The target is an Apple domain-containing protein from Scleractinia.

Target sequence: MVLTCRFPVLLTLCQMFSGLIAQHCSRQVSVYEMMLQRHIFKILIVETSNTLECLTACNDEKRCQSFNFVVSKNICEMNNRTKEARPEDFVLDSDRYYYGRVRNRVPLGSIPELPAESCKEIKASEGEQAVSGNYWFKSNLPKYAVLVHCDMKTEGKA

Starting minibinder sequence: MLEKRLEKLSPEKREAILQFARNLHEFLKQKKGSGYTIEIDLDEDDNYLEVTITFNGKKIEDPELTEENLLKAIGAPLKELGIDIIKIVVKQNQ

Backbone model:
Amino acid sequence: MVLTCRFPVLLTLCQMFSGLIAQHCSRQVSVYEMMLQRHIFKILIVETSNTLECLTACNDEKRCQSFNFVVSKNICEMNNRTKEARPEDFVLDSDRYYYGRVRNRVPLGSIPELPAESCKEIKASEGEQAVSGNYWFKSNLPKYAVLVHCDMKTEGKA
Amino acid sequence: MLEKRLEKLSPEKREAILQFARNLHEFLKQKKGSGYTIEIDLDEDDNYLEVTITFNGKKIEDPELTEENLLKAIGAPLKELGIDIIKIVVKQNQ
């Protein structure tokens, strides 16, 4: 709830609506002047200053976890991680907005096209909803994902 | 022969890829005006790019709009950083 309720206006709106709105208060995921570096897998150049094209493209891409919008250039940088998964790479950038994907985001490690690098990363990415089970992990040189069991009671053992 | 090696998607690599994207955009804008999109897919290690150019409507009839010419004109800074463009795909929407 912390990130999306930083602004008093957003908090007030959450208070005006029933538990459903309060339950979705954390869905506001745009962060001004921040970016997630090092996890970009696709760059889309849009014709106009229209973040809707970026949102649509991210929603149509199963690997998309978030994106950086480059304001001065109208460029979408789609990330295969969220800021929660890789906080060490979430940095200031005055020319970018960070947007976390909310609608139909594929959980990290749940498909082989979106492999994780550790159980801890999956727990960070998915939070309290992370469950113990088998997840897809990045393998070495073959460029193939492998299934690894994570025990989420202890923050995701690999 | 070995190009300068950088960390995975360092700021230097990122800016070079963005500058390539802008150069490609300006090139297409001068040739076609509008009605296209540019997507750049990076491999896991950010050393290979697949570039997809999609045109909406008007058919492309510029014989100089080839993968070889684009790489020659705007690809050199990427190569200096060890980034190869392994595929340029040109599509037409119906």

All structures here are computed rather than measured, and every statement about binding is a prediction drawn from a modelled interface.

The first variant combines R14K and L42H. The binder's R14, in helix 1, rests on target M35 and I40, while L42, in strand 1, pairs its backbone with target F41 and lies against F41 and I43. With these edits, the starting design is predicted to remain by far the better binder, so it stays the working design. The variant has no reliable pose. A polar histidine may suit this hydrophobic patch poorly, though either edit could be responsible.

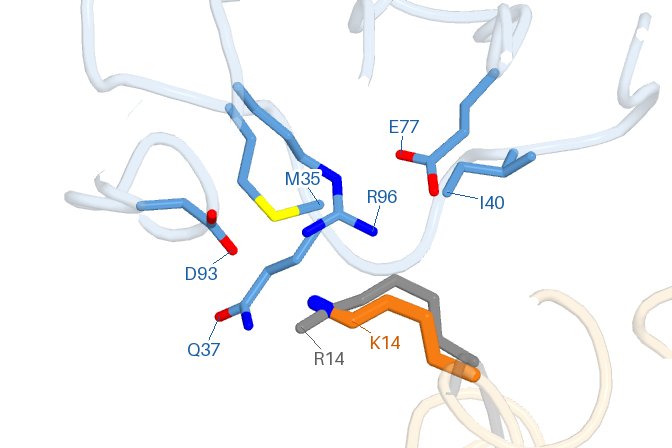
R14K near target M35, I40 and R96, with the old side chain gray, the new one orange and target residues blue. These views use one predicted model apiece and draw its polar contacts as dashes; some don't hold up in repeat predictions, and the text doesn't count them.

Consider E7I, E15P, I17V and I38T. The binder's E7 forms a salt bridge with target R38, E15 and I17 graze target R96 and I43 respectively, and I38 pairs with and leans on target I45. Relative to the working design, predicted affinity is greatly lowered. No dependable pose emerges. Proline may disrupt helix 1, and threonine offers target I45 less nonpolar surface.

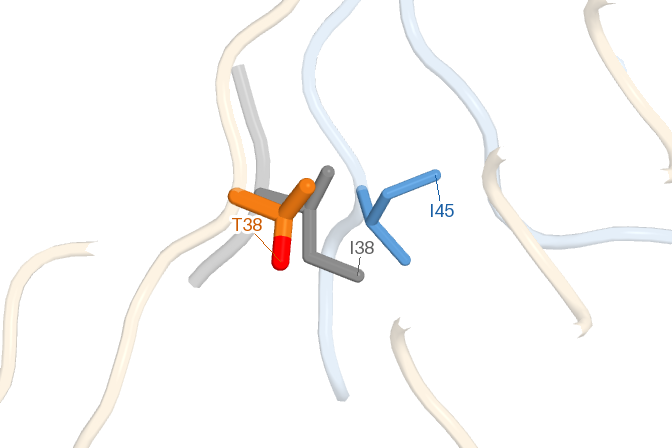
I38T beside target I45.

Next come L9I, in a loop touching target I40, and L42A, at the strand position over target F41 and I43. The pair sharply weakens predicted affinity. The model again finds no convincing placement, possibly because alanine is too small to cover the hydrophobic patch.

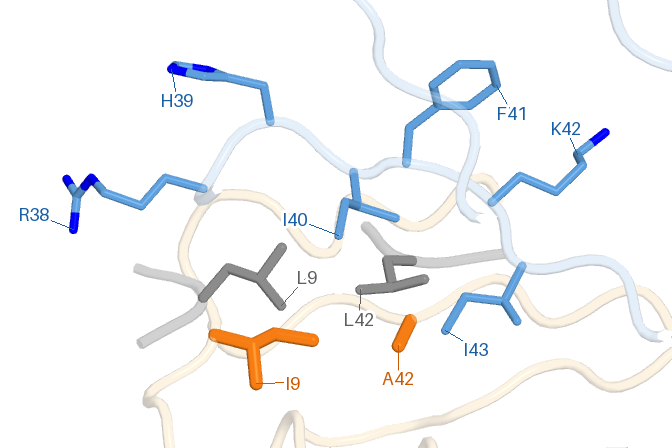
L42A and L9I near target I40, F41 and I43.

L6S and N56K alter loop residues with no steady hold on the target. With them, the working design is expected to be outperformed, and the variant takes its place. Neither new residue makes lasting contact, although binder E15 gains a salt bridge to target R96. Any benefit appears indirect.

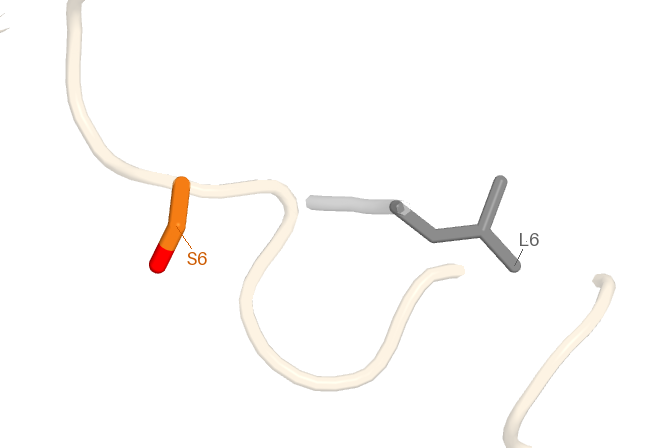
L6S, with the old binder laid onto the new pose and no target residue close enough to draw.

Consider E7V, I17M, H25Y and Y36R. The binder's E7 bridges to target R38 and H25 sits on target I45, while I17 and Y36 only brush target I43 and E47. Modelled affinity is lowered. V7 trades the salt bridge for contact with target I40, and Y25 reaches target I45 and E47. The pose shifts, and binder L9, R14 and L42 lose packing around target I40 and M35, which may outweigh the additions.

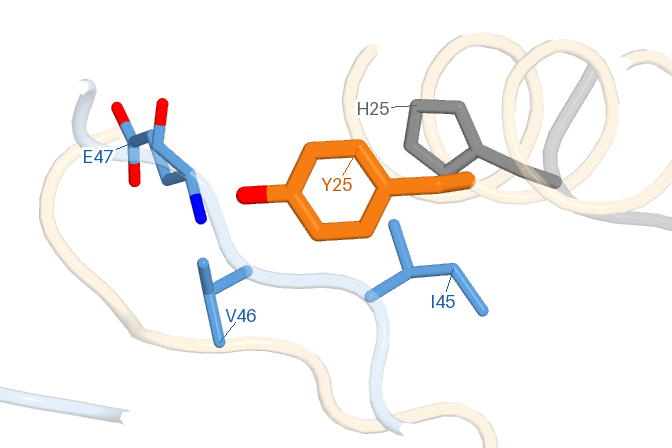
H25Y beside target I45, V46 and E47.

K8W replaces a loop lysine that skims target R38, and L42F a leucine now resting on target I40 and F41. Together they weaken predicted affinity. W8 finds no steady partner, while F42 keeps the backbone pairing and also reaches target I43. The binder shifts, gaining polar contacts with target K143 but losing its salt bridges from E15 to target R96 and from E44 to target K138, perhaps a poor exchange.

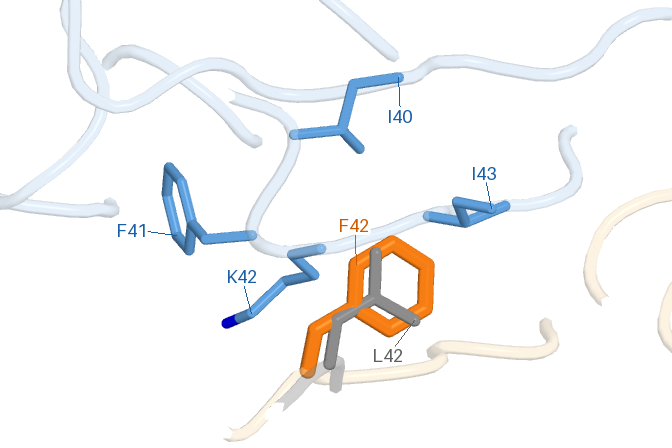
L42F beside target I40, F41 and I43.

L9M and R22F change the binder's contacts with target I40 and K73, respectively. The working design is predicted to be roughly matched, and it is retained. M9 only grazes target R38 and I40, and F22 still lies against K73, suggesting that this contact does not require a charge.

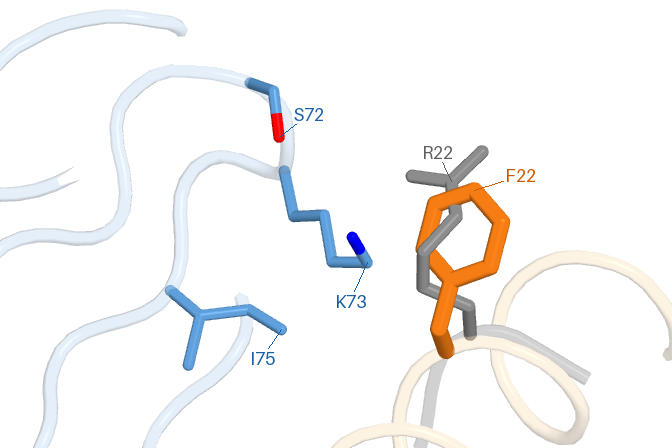
R22F beside target S72, K73 and I75.

Consider I17A and D41F. The binder's I17 lightly touches target I43, and D41, in strand 1, forms salt bridges with target K42 and R63. Computed affinity falls steeply. A17 loses contact, and the new phenylalanine lies against target F41 and R63 in a shifted pose. Removing an acid from between basic residues is a likely cost.

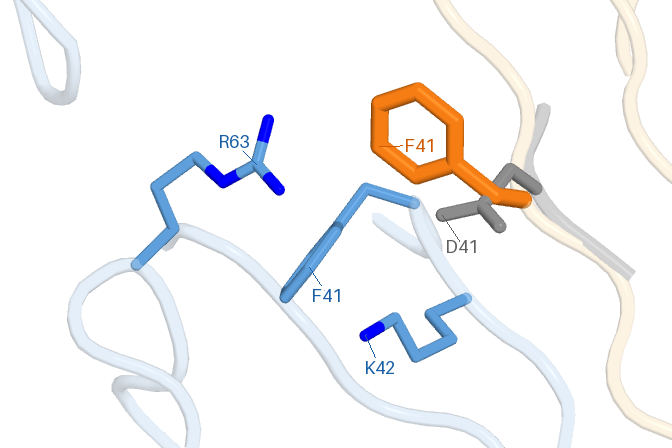
D41F among target F41, K42 and R63.

R14F removes an arginine that touches target M35 but sits near the like charge of target R96, and Y48K changes a strand 2 residue without steady target contact. The pair improves predicted affinity and is carried forward. F14 settles against target I40, I43 and E77, while K48 stays off the interface. Aromatic packing and relief from repulsion plausibly help, even though the salt bridges from binder E15 and E44 lapse.

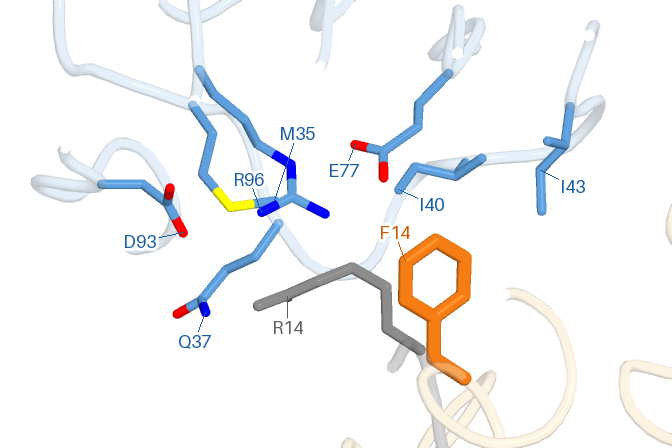
R14F among target I40, I43, E77 and R96.

L18Y alters a helix residue seated on target I43 and I75, and I38N the strand residue paired with target I45. The working design is expected to remain much the stronger binder. Y18 adds a hydrogen bond to target E77, but binder F14 loses target I43 and E77, and N38 loses both backbone pairing and packing. Crowding by tyrosine and a loosened strand could each contribute.

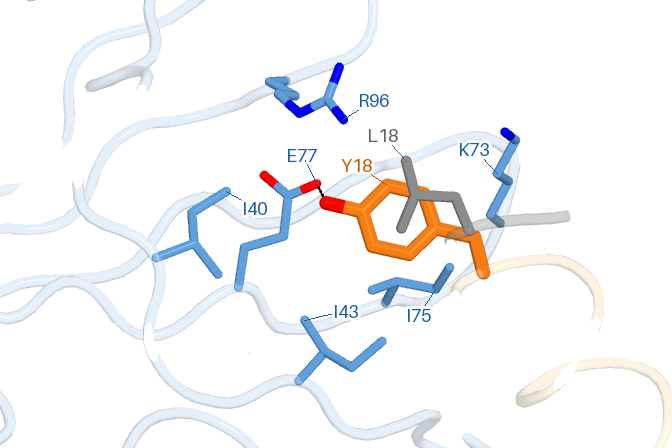
L18Y beside target I43, I75 and E77.

Consider E7K, I17L, H25S and I74V. The binder's E7 bridges to target R38, I17 brushes target I43, H25 rests on target I45, and I74, in helix 2, has no steady target contact. Predicted affinity is raised, and this becomes the working design. K7 gives up the salt bridge, S25 only skims target I45, and V74 stays clear. In the shifted pose, L17 packs against target I43, binder L18 reaches target K73, and E15 regains target R96. Better seating of helix 1 may explain the gain, though no edit is isolated.

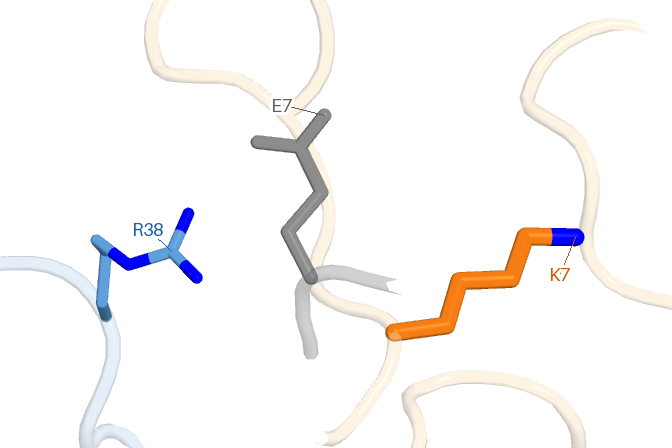
E7K near target R38.

K8R changes the lysine grazing target R38, and E44I a loop glutamate bridged to target K138. These edits greatly weaken modelled affinity. R8 bonds to target H39 and D89 but approaches the positive R38 and R86, while I44 makes no lasting contact. The pose shifts, parting binder F14 from target I43 and E15 from target R96, so the new bonds probably fail to repay the losses.

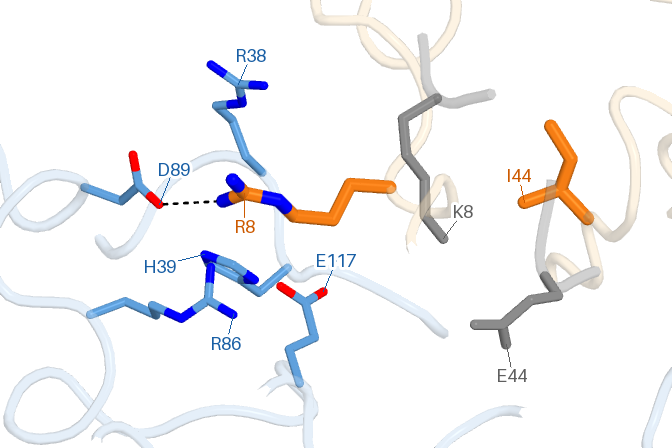
K8R and E44I near target R38, H39, R86, D89 and E117, with the old binder laid onto the new pose.

L18Y returns, now with I40D. The binder's L18 lies on target I43, K73 and I75, and its I40 pairs through the backbone with target I43. The working design is predicted to bind far better than this variant. No trustworthy pose is found. Aspartate favors strands poorly, and tyrosine may again crowd the helix face, but their effects cannot be separated.

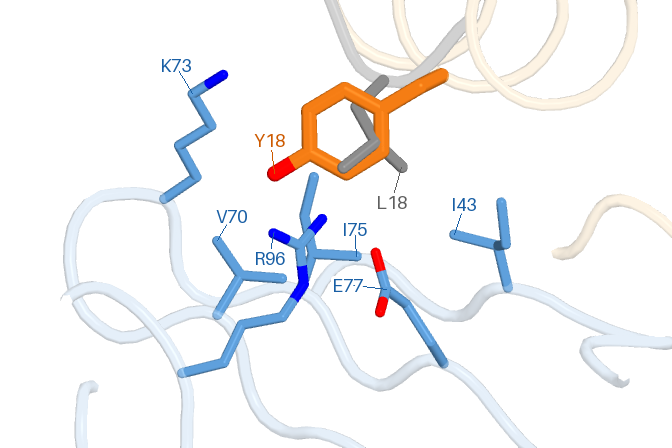
L18Y among target I43, V70, K73 and I75.

Consider L28V in helix 1 and F55L in strand 2, where neither original residue steadily touches the target. Expected affinity rises, and both edits are kept. The smaller replacements also stay off the interface, so the contacts do not explain the gain.

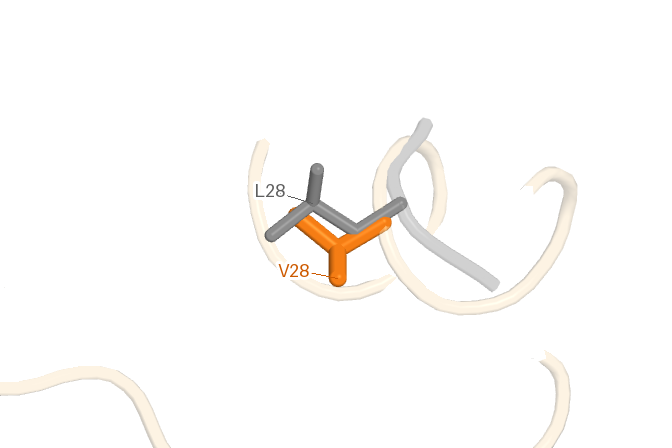
L28V, with no target residue close enough to draw.

The next variant carries Q19R, E39D, L42F and D46Q. The binder's Q19 brushes target K73, E39 rests on target L44, L42 pairs with target F41, and D46 has no steady partner. The set leaves predicted affinity about as it is and is not adopted. D39 bridges to target K42, F42 keeps the pairing, Q46 meets target K143, and R19 loses contact. These gains may be offset as the pose shifts and binder F14 and L18 leave target I43.

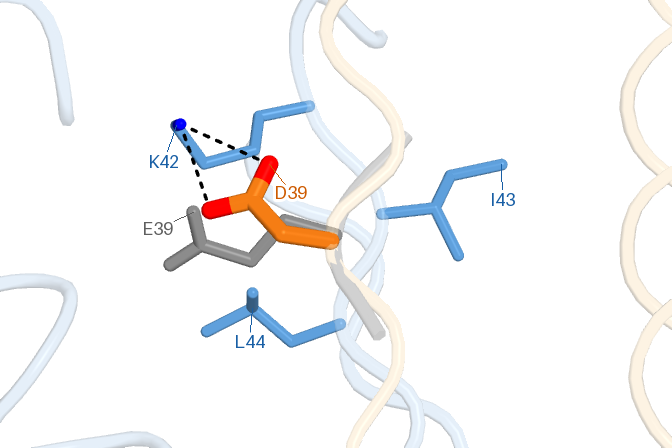
E39D beside target K42, I43 and L44.

S25E changes a serine now resting on target I45, and E44R reverses the charge facing target K138. The working design is expected to stay the better binder. E25 keeps its contact, but R44 merely grazes target P115 and K143, and binder L18 slips from target I43 and K73. Arginine probably suits this lysine-bearing region poorly.

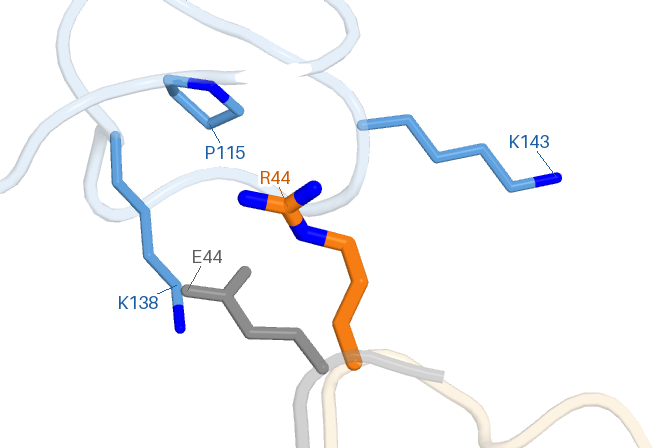
E44R near target P115, K138 and K143.

Consider Y36I and E44D. The binder's Y36, in strand 1, lightly touches target E47, and E44 both packs against and bridges to target K138. Predicted affinity drops sharply. I36 loses contact, and D44 keeps only a backbone hydrogen bond to K138, although salt bridges appear elsewhere with target K42 and K143. Aspartate may be too short here, but the contacts do not fully explain so large a loss.

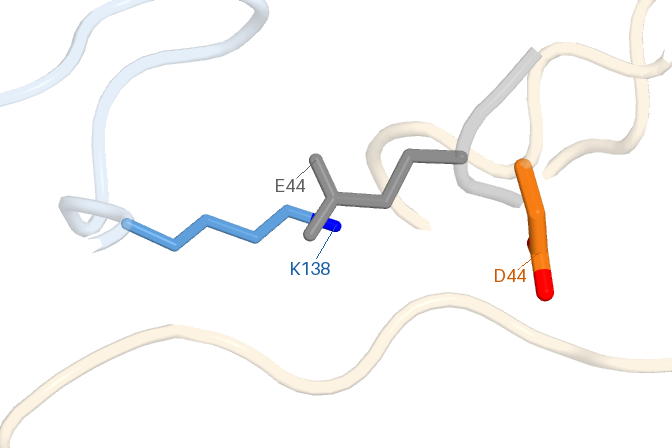
E44D beside target K138.

R5I, R22K, L71E and I88M come together. Of the original residues, only binder R22 steadily engages the target, lying against K73 and hydrogen bonding to its backbone. The combination weakens computed affinity. K22 preserves both interactions, I5 skims target R38, and E71 and M88 stay off the interface. Binder E44 loses target K138, a possible indirect cause.

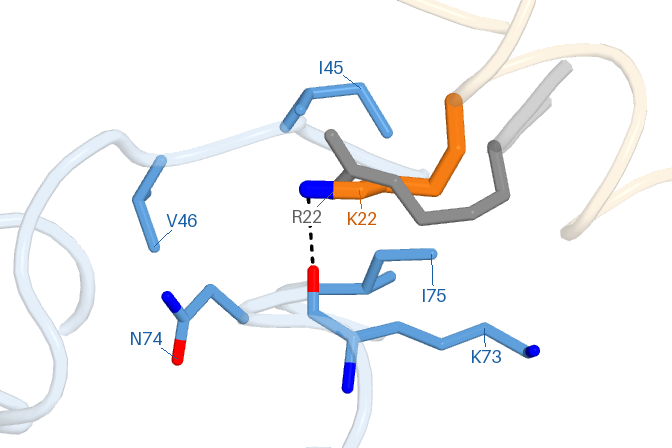
R22K near target I45, K73 and I75.

The best design overall is the variant that introduces L28V and F55L, which also carries L6S, E7K, R14F, I17L, H25S, Y48K, N56K and I74V. It has a confidently modelled interface and is predicted to bind far better than the start.

Final sequence: MLEKRSKKLSPEKFEALLQFARNLSEFVKQKKGSGYTIEIDLDEDDNKLEVTITLKGKKIEDPELTEENLLKAVGAPLKELGIDIIKIVVKQNQ

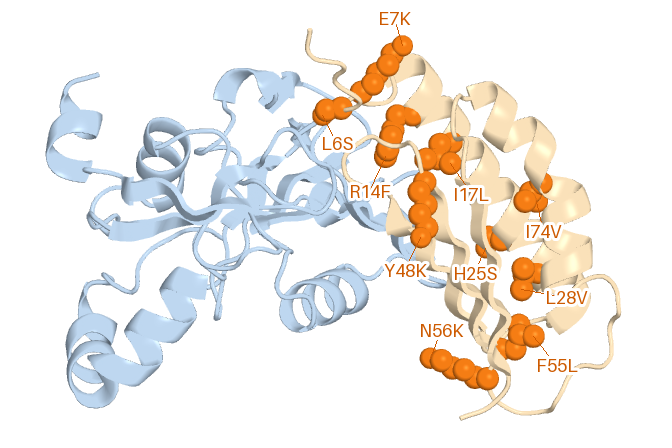
The final complex, with the target pale blue, the binder pale orange and side chains that differ from the start as orange spheres.

Against this target, the predictions favor a binder strand paired with an exposed target strand, with a helix covering the adjoining hydrophobic surface. Binder I38, I40 and L42 pair through their backbones with target I45, I43 and F41, and are best kept large and nonpolar. On the helix, the preferred arrangement has aromatic F14 on target I40 and I43, L17 on target I43, L18 across target I43, V70, K73 and I75, and small A21 and S25 over target I45, with R22 against target K73.

Around this core, the models favor acids facing the target's basic residues: binder E15 with R96, D41 with K42, and E44 with K138. They discourage polar or very small replacements at the pairing positions, tyrosine at binder position 18, loss of the acid at 41, and replacement of E44, even by aspartate. Because the edits always come in groups, each of these preferences is an inference, and some predicted gains arise from residues that make no steady contact with the target.